# Fitting a helical minibinder to a FluMu N-terminal domain

The binder covers a surface of loops, strands and the end of a helix, where exposed leucines and a proline lie among charged side chains. This surface belongs to the Mu-like prophage FluMu N-terminal domain-containing protein of Laribacter hongkongensis.

Target sequence: MAVAKKPATPKDGAEAAPDVVAVQVRALTERFRRAGREFTREPVMIPRNHLSDAELKQLLDEPLLAVEIVAGEV

Starting binder, 87 residues: SNLDVNDPATQRMIRRHVRKIRELILNALDSGELSDAEVAAIVREILAHARSKKGKRFAKRVAQGLLADAKGFSPEVLAVLRSVAND

Folding the sequences together gives this model.
């Protein structure tokens, strides 16, 4: 694991912390029109709090989705 | 990210990429909706994205896995896969 993952640590006065607030997701193919996942080539924004950690991982690991992290800024 | 391509978890991700991309290629051949050039462009974009997010060796291994069972793939798709596999 190359990620230096730390448990969430309460920090006073932490500004400019790169918190994930959303992910932008688009399909890399137009063949996503079957039942199940409803992604198209048009990017959609999904708020971070609509996704569990497991769901976020599933999106990030999906080969046919381009997923971009949208970080919050202070 | 610099994934270790010999790690078992990374190997599982590689196999998943291979399976999903092969399925895309075969479905495109079955439907006939996309030209061979269009399918190759999609495959190139998927592998470029994988290279960007997971590293060059990862993308190379995915391309190699696809080439190991490339029955029915068009010359255009094969050219993309060979280019990435030999990068």

At the start, the binder's first helix lies over target Asp61 to Leu64, while its second meets target Arg26, Leu28, Leu64, Ala66 and Glu68. All structures and binding changes here are computational predictions, not experimental observations. Each variant is made from, and compared with, the best design so far, called the template.

## 1. T10V+R16Y+E38R

Binder Arg16, in the first helix, forms a salt bridge with target Glu62 and a hydrogen bond to the Asp61 backbone. Thr10 in the same helix and Glu38 in the second make no lasting contact. Predicted binding is much stronger, and this variant becomes the template.

Tyr16 rests on target Pro63, Arg38 pairs with target Glu30 despite nearby Arg41, and binder Ile42 now meets target Thr29. Val10 has no stable contact. A ring against proline and a positive charge facing glutamate are both plausible gains, but their contributions cannot be separated here.

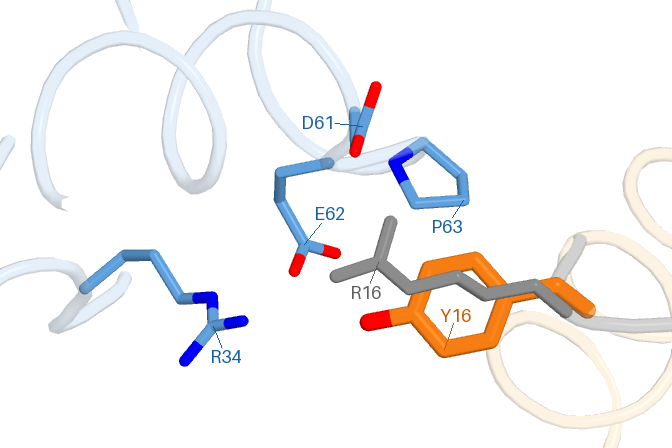
R16Y, with the old side chain gray, the new one orange, and target Arg34, Asp61, Glu62 and Pro63 blue. Dashes in these pictures mark polar contacts in a single prediction; a bond that most other predictions lack is treated as absent in the text.

## 2. I42V

Ile42, in the binder's second helix, sits against target Thr29. With valine, predicted binding is reduced. The shorter side chain only grazes target Leu28, Thr29 and Arg41, and binder Arg38 loses its salt bridge, suggesting that isoleucine helps seat this end of the helix.

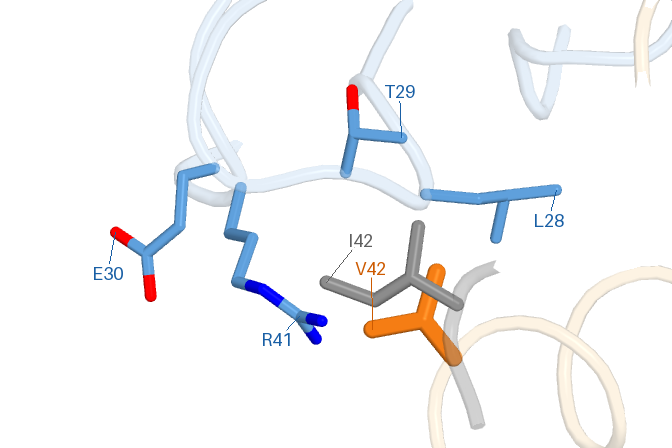
I42V beside target Leu28, Thr29, Glu30 and Arg41.

## 3. H17Y+K20T+R38K

His17 and Lys20 in the binder's first helix both touch target Pro63. Lys20 also pairs with target Glu62, as Arg38 does with Glu30. By the model, this variant is less likely to bind.

Tyr17 and Thr20 stay on Pro63, and Thr20 reaches target Leu64, but the salt bridges at positions 20 and 38 disappear. New contacts with target Asp61 and Glu62 apparently do not compensate, although no single mutation can be blamed.

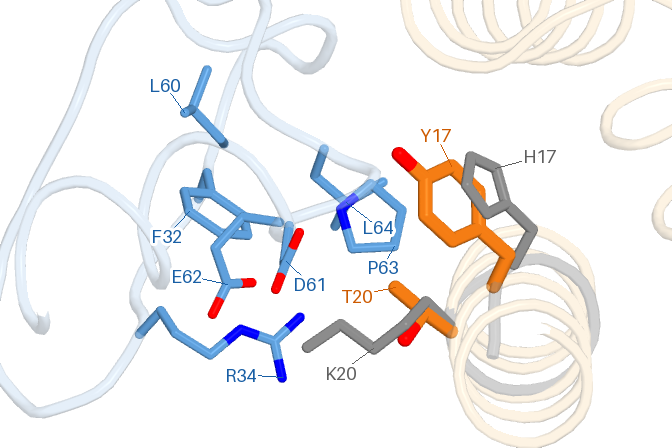
K20T and H17Y near target Phe32, Glu62, Pro63 and Leu64.

## 4. R38L+E45D+H49F

Along the binder's second helix, Arg38 pairs with target Glu30, Glu45 bridges target Arg26 and Arg41 while touching Leu28, and His49 covers target Leu28 and Ala66. Predicted binding is far weaker. The model cannot place this binder reliably, so there are no trustworthy contacts to explain the loss.

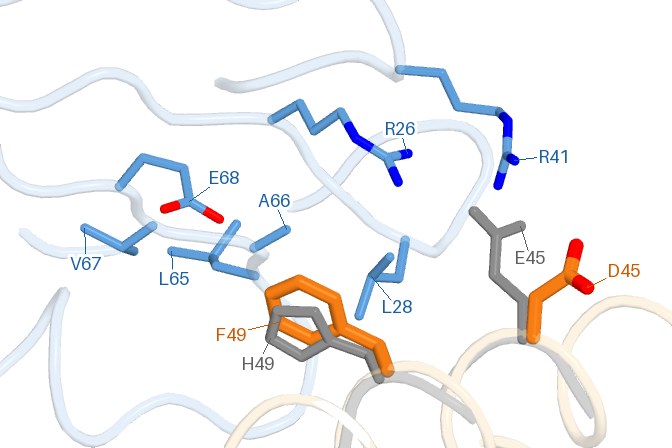
H49F and E45D laid onto the template's pose, near target Arg26, Leu28, Arg41 and Ala66.

## 5. K53L

Binder Lys53, late in the second helix, forms a salt bridge with target Glu68. Leucine here weakens predicted binding.

Leu53 merely brushes target Leu60. Binder His49 and Lys54 find new polar partners, but His49 leaves target Leu28, Ile42 leaves Thr29, and the salt bridge from Arg38 breaks. Removing the lysine's polar tip may shift the whole helix.

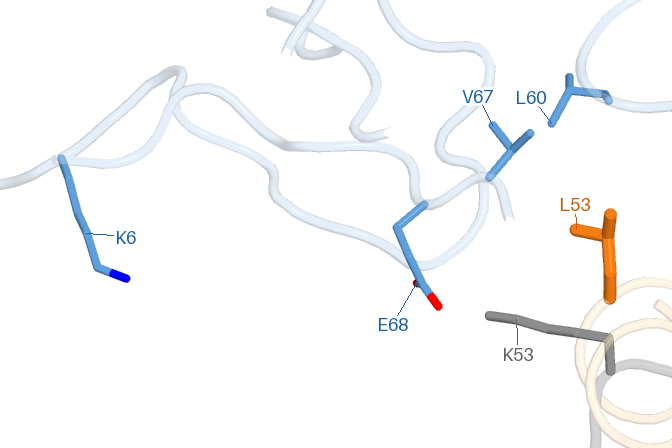
K53L with target Lys6, Leu60, Val67 and Glu68.

## 6. R38D

Binder Arg38 pairs with target Glu30 and lies close to target Arg41. When its charge is reversed, predicted binding is reduced. Asp38 finds no stable partner, and binder Ile42 comes away from target Thr29. A short acidic side chain is probably a poor match for Glu30.

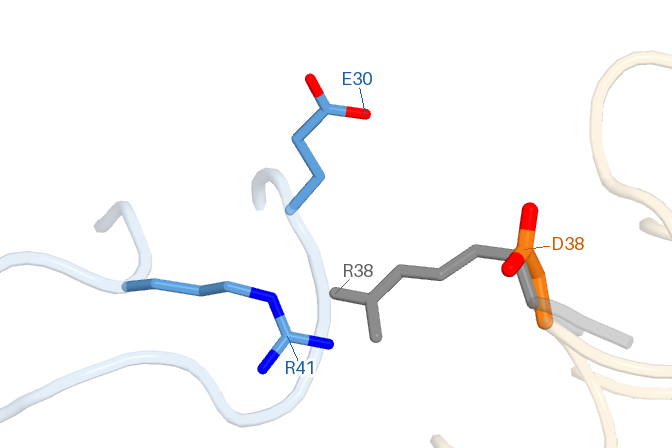
R38D near target Glu30 and Arg41.

## 7. K54Y

Lys54, in the binder's second helix, has no consistent contact with the target. Predicted binding is improved with tyrosine, which joins the template.

Tyr54 only skims target Leu60, while binder Lys53 trades its salt bridge with Glu68 for a hydrogen bond to the Leu60 backbone. With so little direct contact, the benefit may come from this local adjustment.

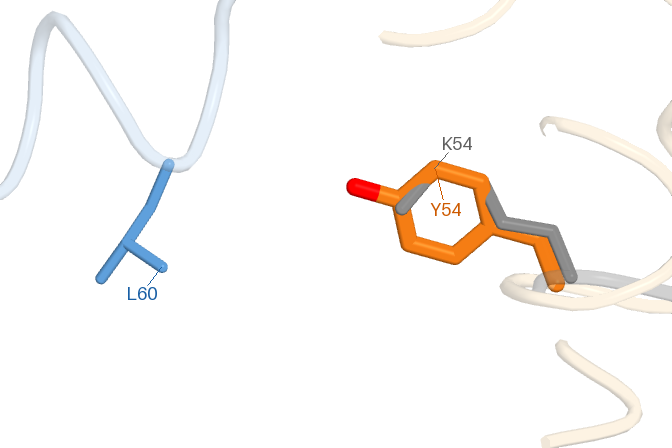
K54Y beside target Leu60.

## 8. K20R+L24M+E45D

In the template, Lys20 meets target Glu62 and Pro63, Leu24 of the first helix lies against target Thr29, and Glu45 engages target Arg26, Arg41 and Leu28. The model finds this variant much less likely to bind.

Arg20 adds contact with target Phe32 and Met24 with Leu64, while the shorter Asp45 keeps only Arg41. Lost reach at position 45 could contribute, though it is not isolated. Added contacts evidently do not guarantee a better design.

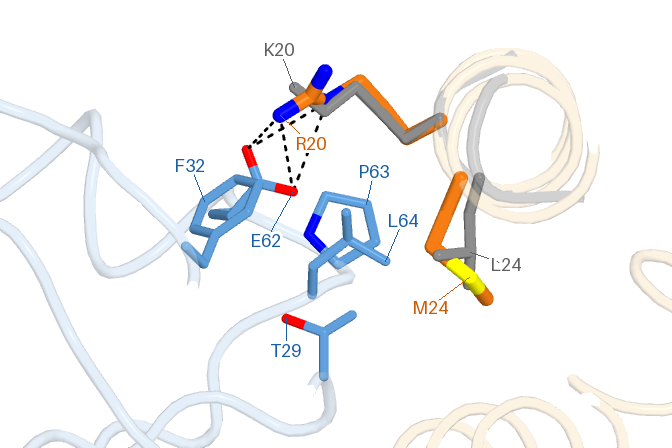
K20R and L24M with target Thr29, Phe32, Glu62, Pro63 and Leu64.

## 9. I42L

Binder Ile42, resting on target Thr29, is exchanged for its isomer. Predicted binding is weaker. Like valine, leucine makes only glancing contact with target Leu28, Thr29 and Arg41, so the site seems to select for shape as well as size.

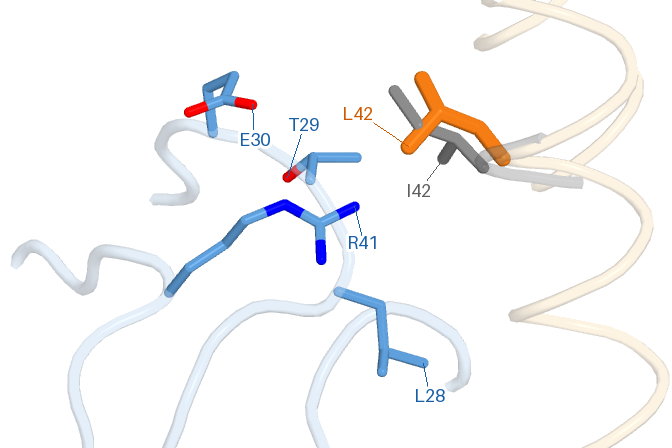
I42L among target Leu28, Thr29, Glu30 and Arg41.

## 10. L24Y

Binder Leu24 also touches target Thr29. Tyrosine gives stronger predicted binding and is carried forward in the template.

Tyr24 stays against Thr29, and Leu34 in the binder's loop now meets target Glu30, although binder Glu45 lets go of Arg26 and Leu28. The broader ring may settle the binder more snugly against this target loop.

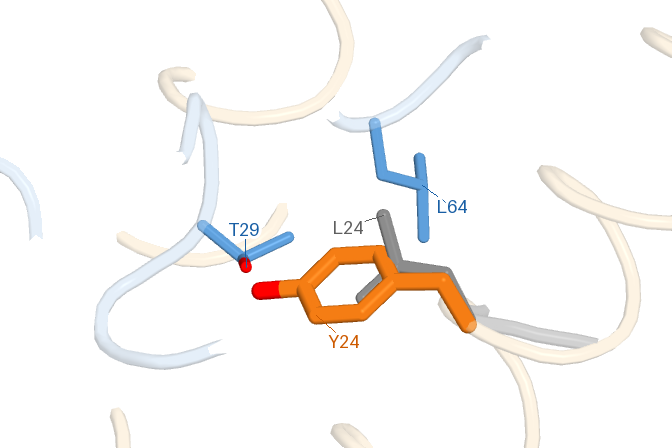
L24Y with target Thr29 and Leu64.

## 11. K20R

Binder Lys20 pairs with target Glu62 and touches Pro63, and now also sits near the positive charge of target Arg34. Arginine reduces predicted binding. It keeps the same neighbours, and binder Glu45 even regains target Arg26 and Leu28, so the contacts do not explain the result.

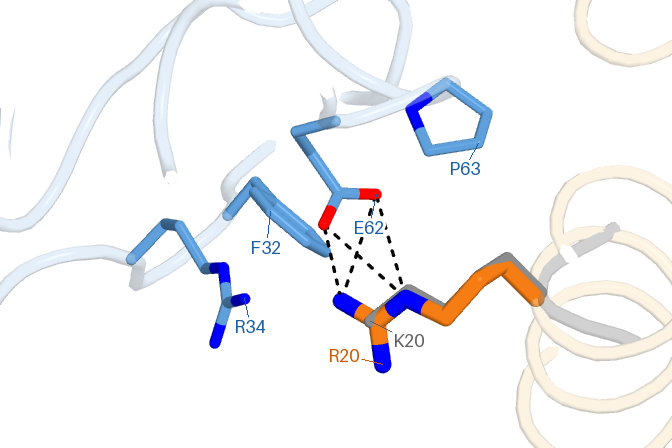
K20R near target Phe32, Arg34, Glu62 and Pro63.

## 12. I46N

Ile46, in the binder's second helix, nestles against target Leu28 and Leu64. With asparagine, predicted binding is greatly reduced, and no dependable bound arrangement emerges. The likely reason is that a polar amide facing leucines gives up its hydrogen bonds to water without finding replacements.

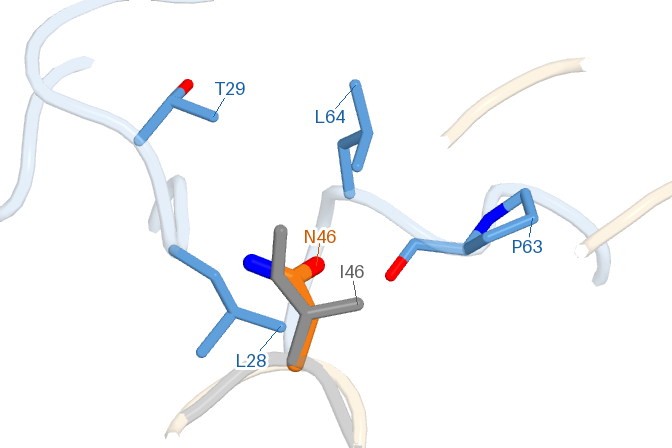
I46N laid onto the template's pose, with target Leu28, Thr29, Pro63 and Leu64.

## 13. K20Y

An aromatic ring replaces binder Lys20, which contacts target Glu62 and Pro63. This variant is less likely to bind, by the model. Tyr20 holds no lasting contact with the target, perhaps because the ring cannot fit where the flexible lysine lies.

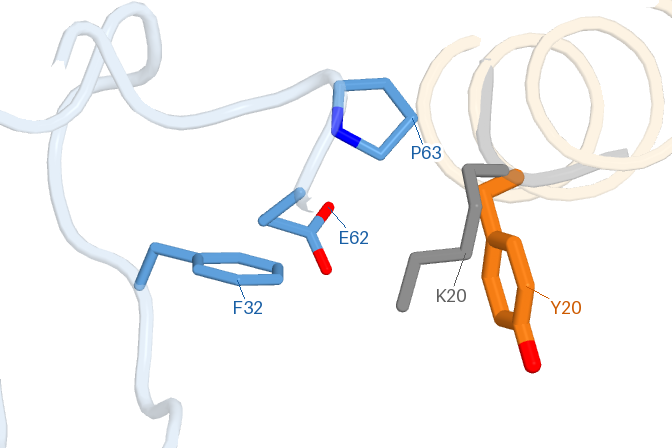
K20Y beside target Phe32, Glu62 and Pro63.

## 14. L34M+E45Q+H49Y

Binder Leu34 touches target Glu30, Glu45 pairs with target Arg41, and His49 lies over target Leu28 and Ala66. Predicted binding is much weaker, and the binder's placement becomes uncertain.

Every variant altering Glu45 so far fares very poorly, which suggests that it matters. Each carries other mutations, however, and the change at His49 could equally be responsible here.

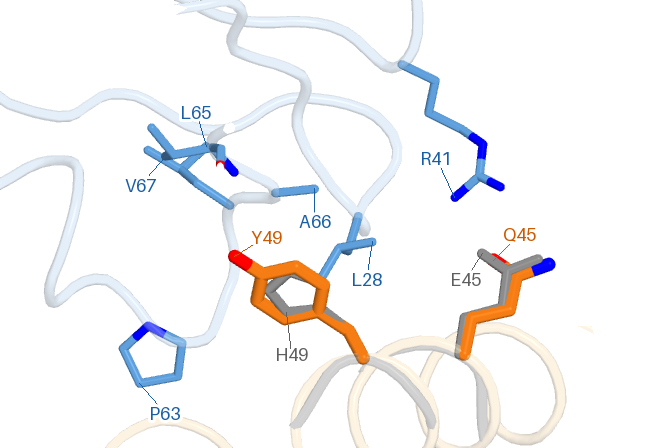
H49Y and E45Q laid onto the template's pose, near target Leu28, Arg41 and Ala66.

## 15. I42K

A positive charge replaces binder Ile42 next to target Thr29. By the model, binding becomes far less likely.

Lys42 pairs with target Glu30 but sits near Arg41, and binder Arg38 and Glu45 lose their salt bridges to those residues. The new ion pair apparently comes at the expense of both isoleucine's fit and the surrounding charge network.

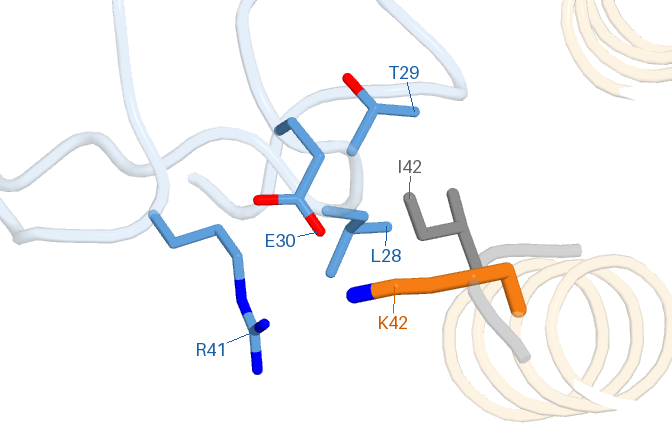
I42K with target Leu28, Thr29, Glu30 and Arg41.

## 16. R38Y

Binder Arg38, the salt-bridge partner of target Glu30, becomes tyrosine. Predicted binding is essentially unchanged, and the template keeps arginine.

Tyr38 lies against Glu30 and hydrogen-bonds to it, without putting a positive charge beside target Arg41. Taken with R38D, this suggests that engaging Glu30 matters more than carrying a charge.

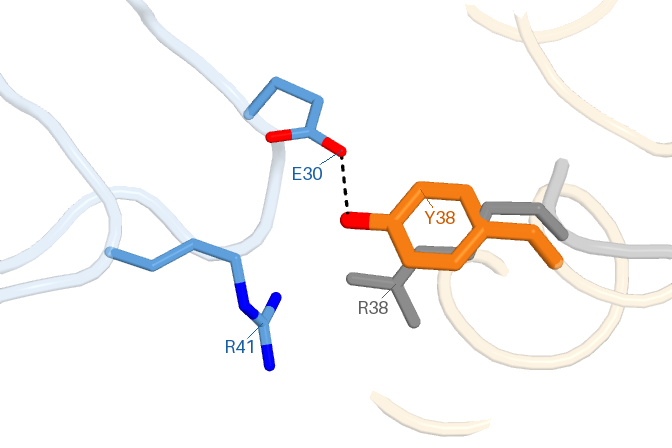
R38Y beside target Glu30 and Arg41.

## 17. K20A

Binder Lys20, lying by target Glu62, Pro63 and Arg34, is trimmed to a methyl side chain. This leaves predicted binding about the same, so lysine stays.

Ala20 still touches Pro63, binder Tyr16 hydrogen-bonds to Glu62, and binder Glu45 regains target Arg26 and Leu28. These gains, with less repulsion from Arg34, may offset the lost salt bridge. Since arginine and tyrosine both do worse, bulk may matter more here than charge.

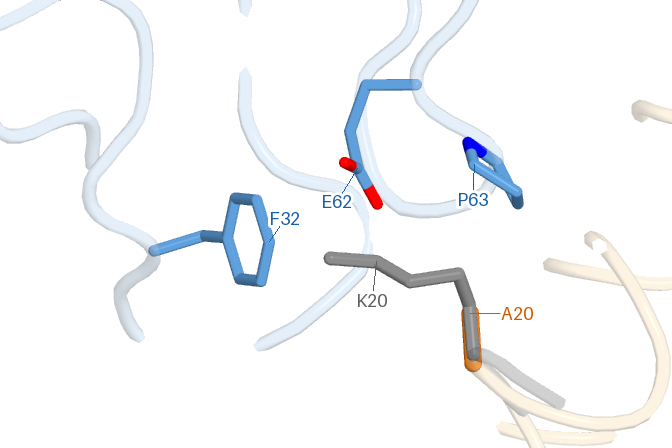
K20A with target Phe32, Glu62 and Pro63.

## 18. H17Y

Binder His17 rests its ring on target Pro63. With tyrosine, predicted binding is little changed, and histidine is retained. Tyr17 makes the same contact, so either ring seems to serve.

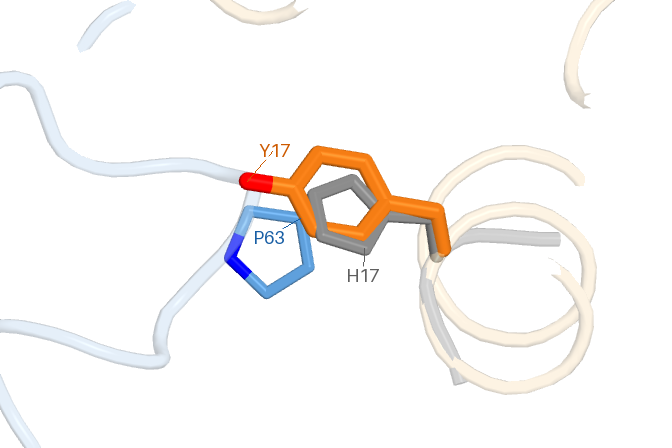
H17Y beside target Pro63.

## 19. H17R

The same binder histidine, over target Pro63, now becomes arginine. Predicted binding is reduced. Arg17 still touches the proline, so the contacts offer no clear cause, though a flexible charged chain may cover it less well than a ring.

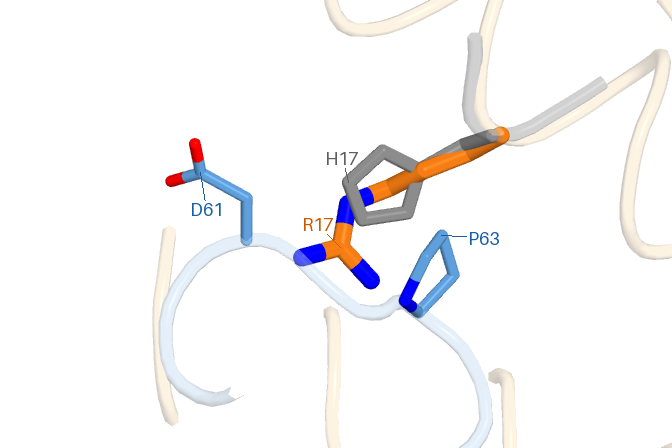
H17R near target Asp61 and Pro63.

## The final design and what the target wants

The best design is variant 10, which carries T10V+R16Y+L24Y+E38R+K54Y. Its predicted binding is far stronger than that of the start, and its interface is modelled with confidence.

Final sequence: SNLDVNDPAVQRMIRYHVRKIREYILNALDSGELSDARVAAIVREILAHARSKYGKRFAKRVAQGLLADAKGFSPEVLAVLRSVAND

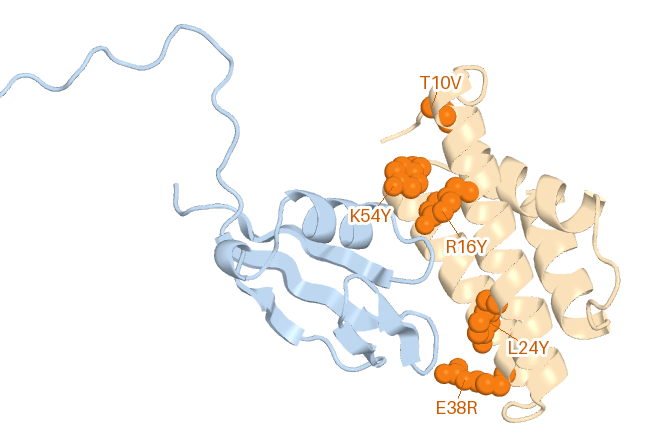
The final complex, with the target pale blue, the binder pale orange, and side chains that differ from the start as orange spheres.

The predictions favor a closely fitted nonpolar centre, with binder Ile46 against target Leu28 and Leu64, and Ile42 against target Thr29. They also favor rings over target Pro63: histidine or tyrosine at binder position 17, and possibly Tyr16, which is never tested alone. Tyrosine helps at position 24, on target Thr29, and at 54, where its effect may be indirect.

Around this centre, the model prefers arginine or tyrosine at binder position 38 to engage target Glu30, and lysine over leucine at 53. Position 20 accepts lysine or alanine. Binder Glu45, paired with target Arg41, and His49, over target Leu28 and Ala66, look worth keeping, although that evidence comes only from combined mutations.

By these predictions, the substitutions most clearly worth avoiding are asparagine at 46 and lysine at 42. Smaller penalties follow valine or leucine at 42, aspartate at 38, arginine at 17, and arginine or tyrosine at 20.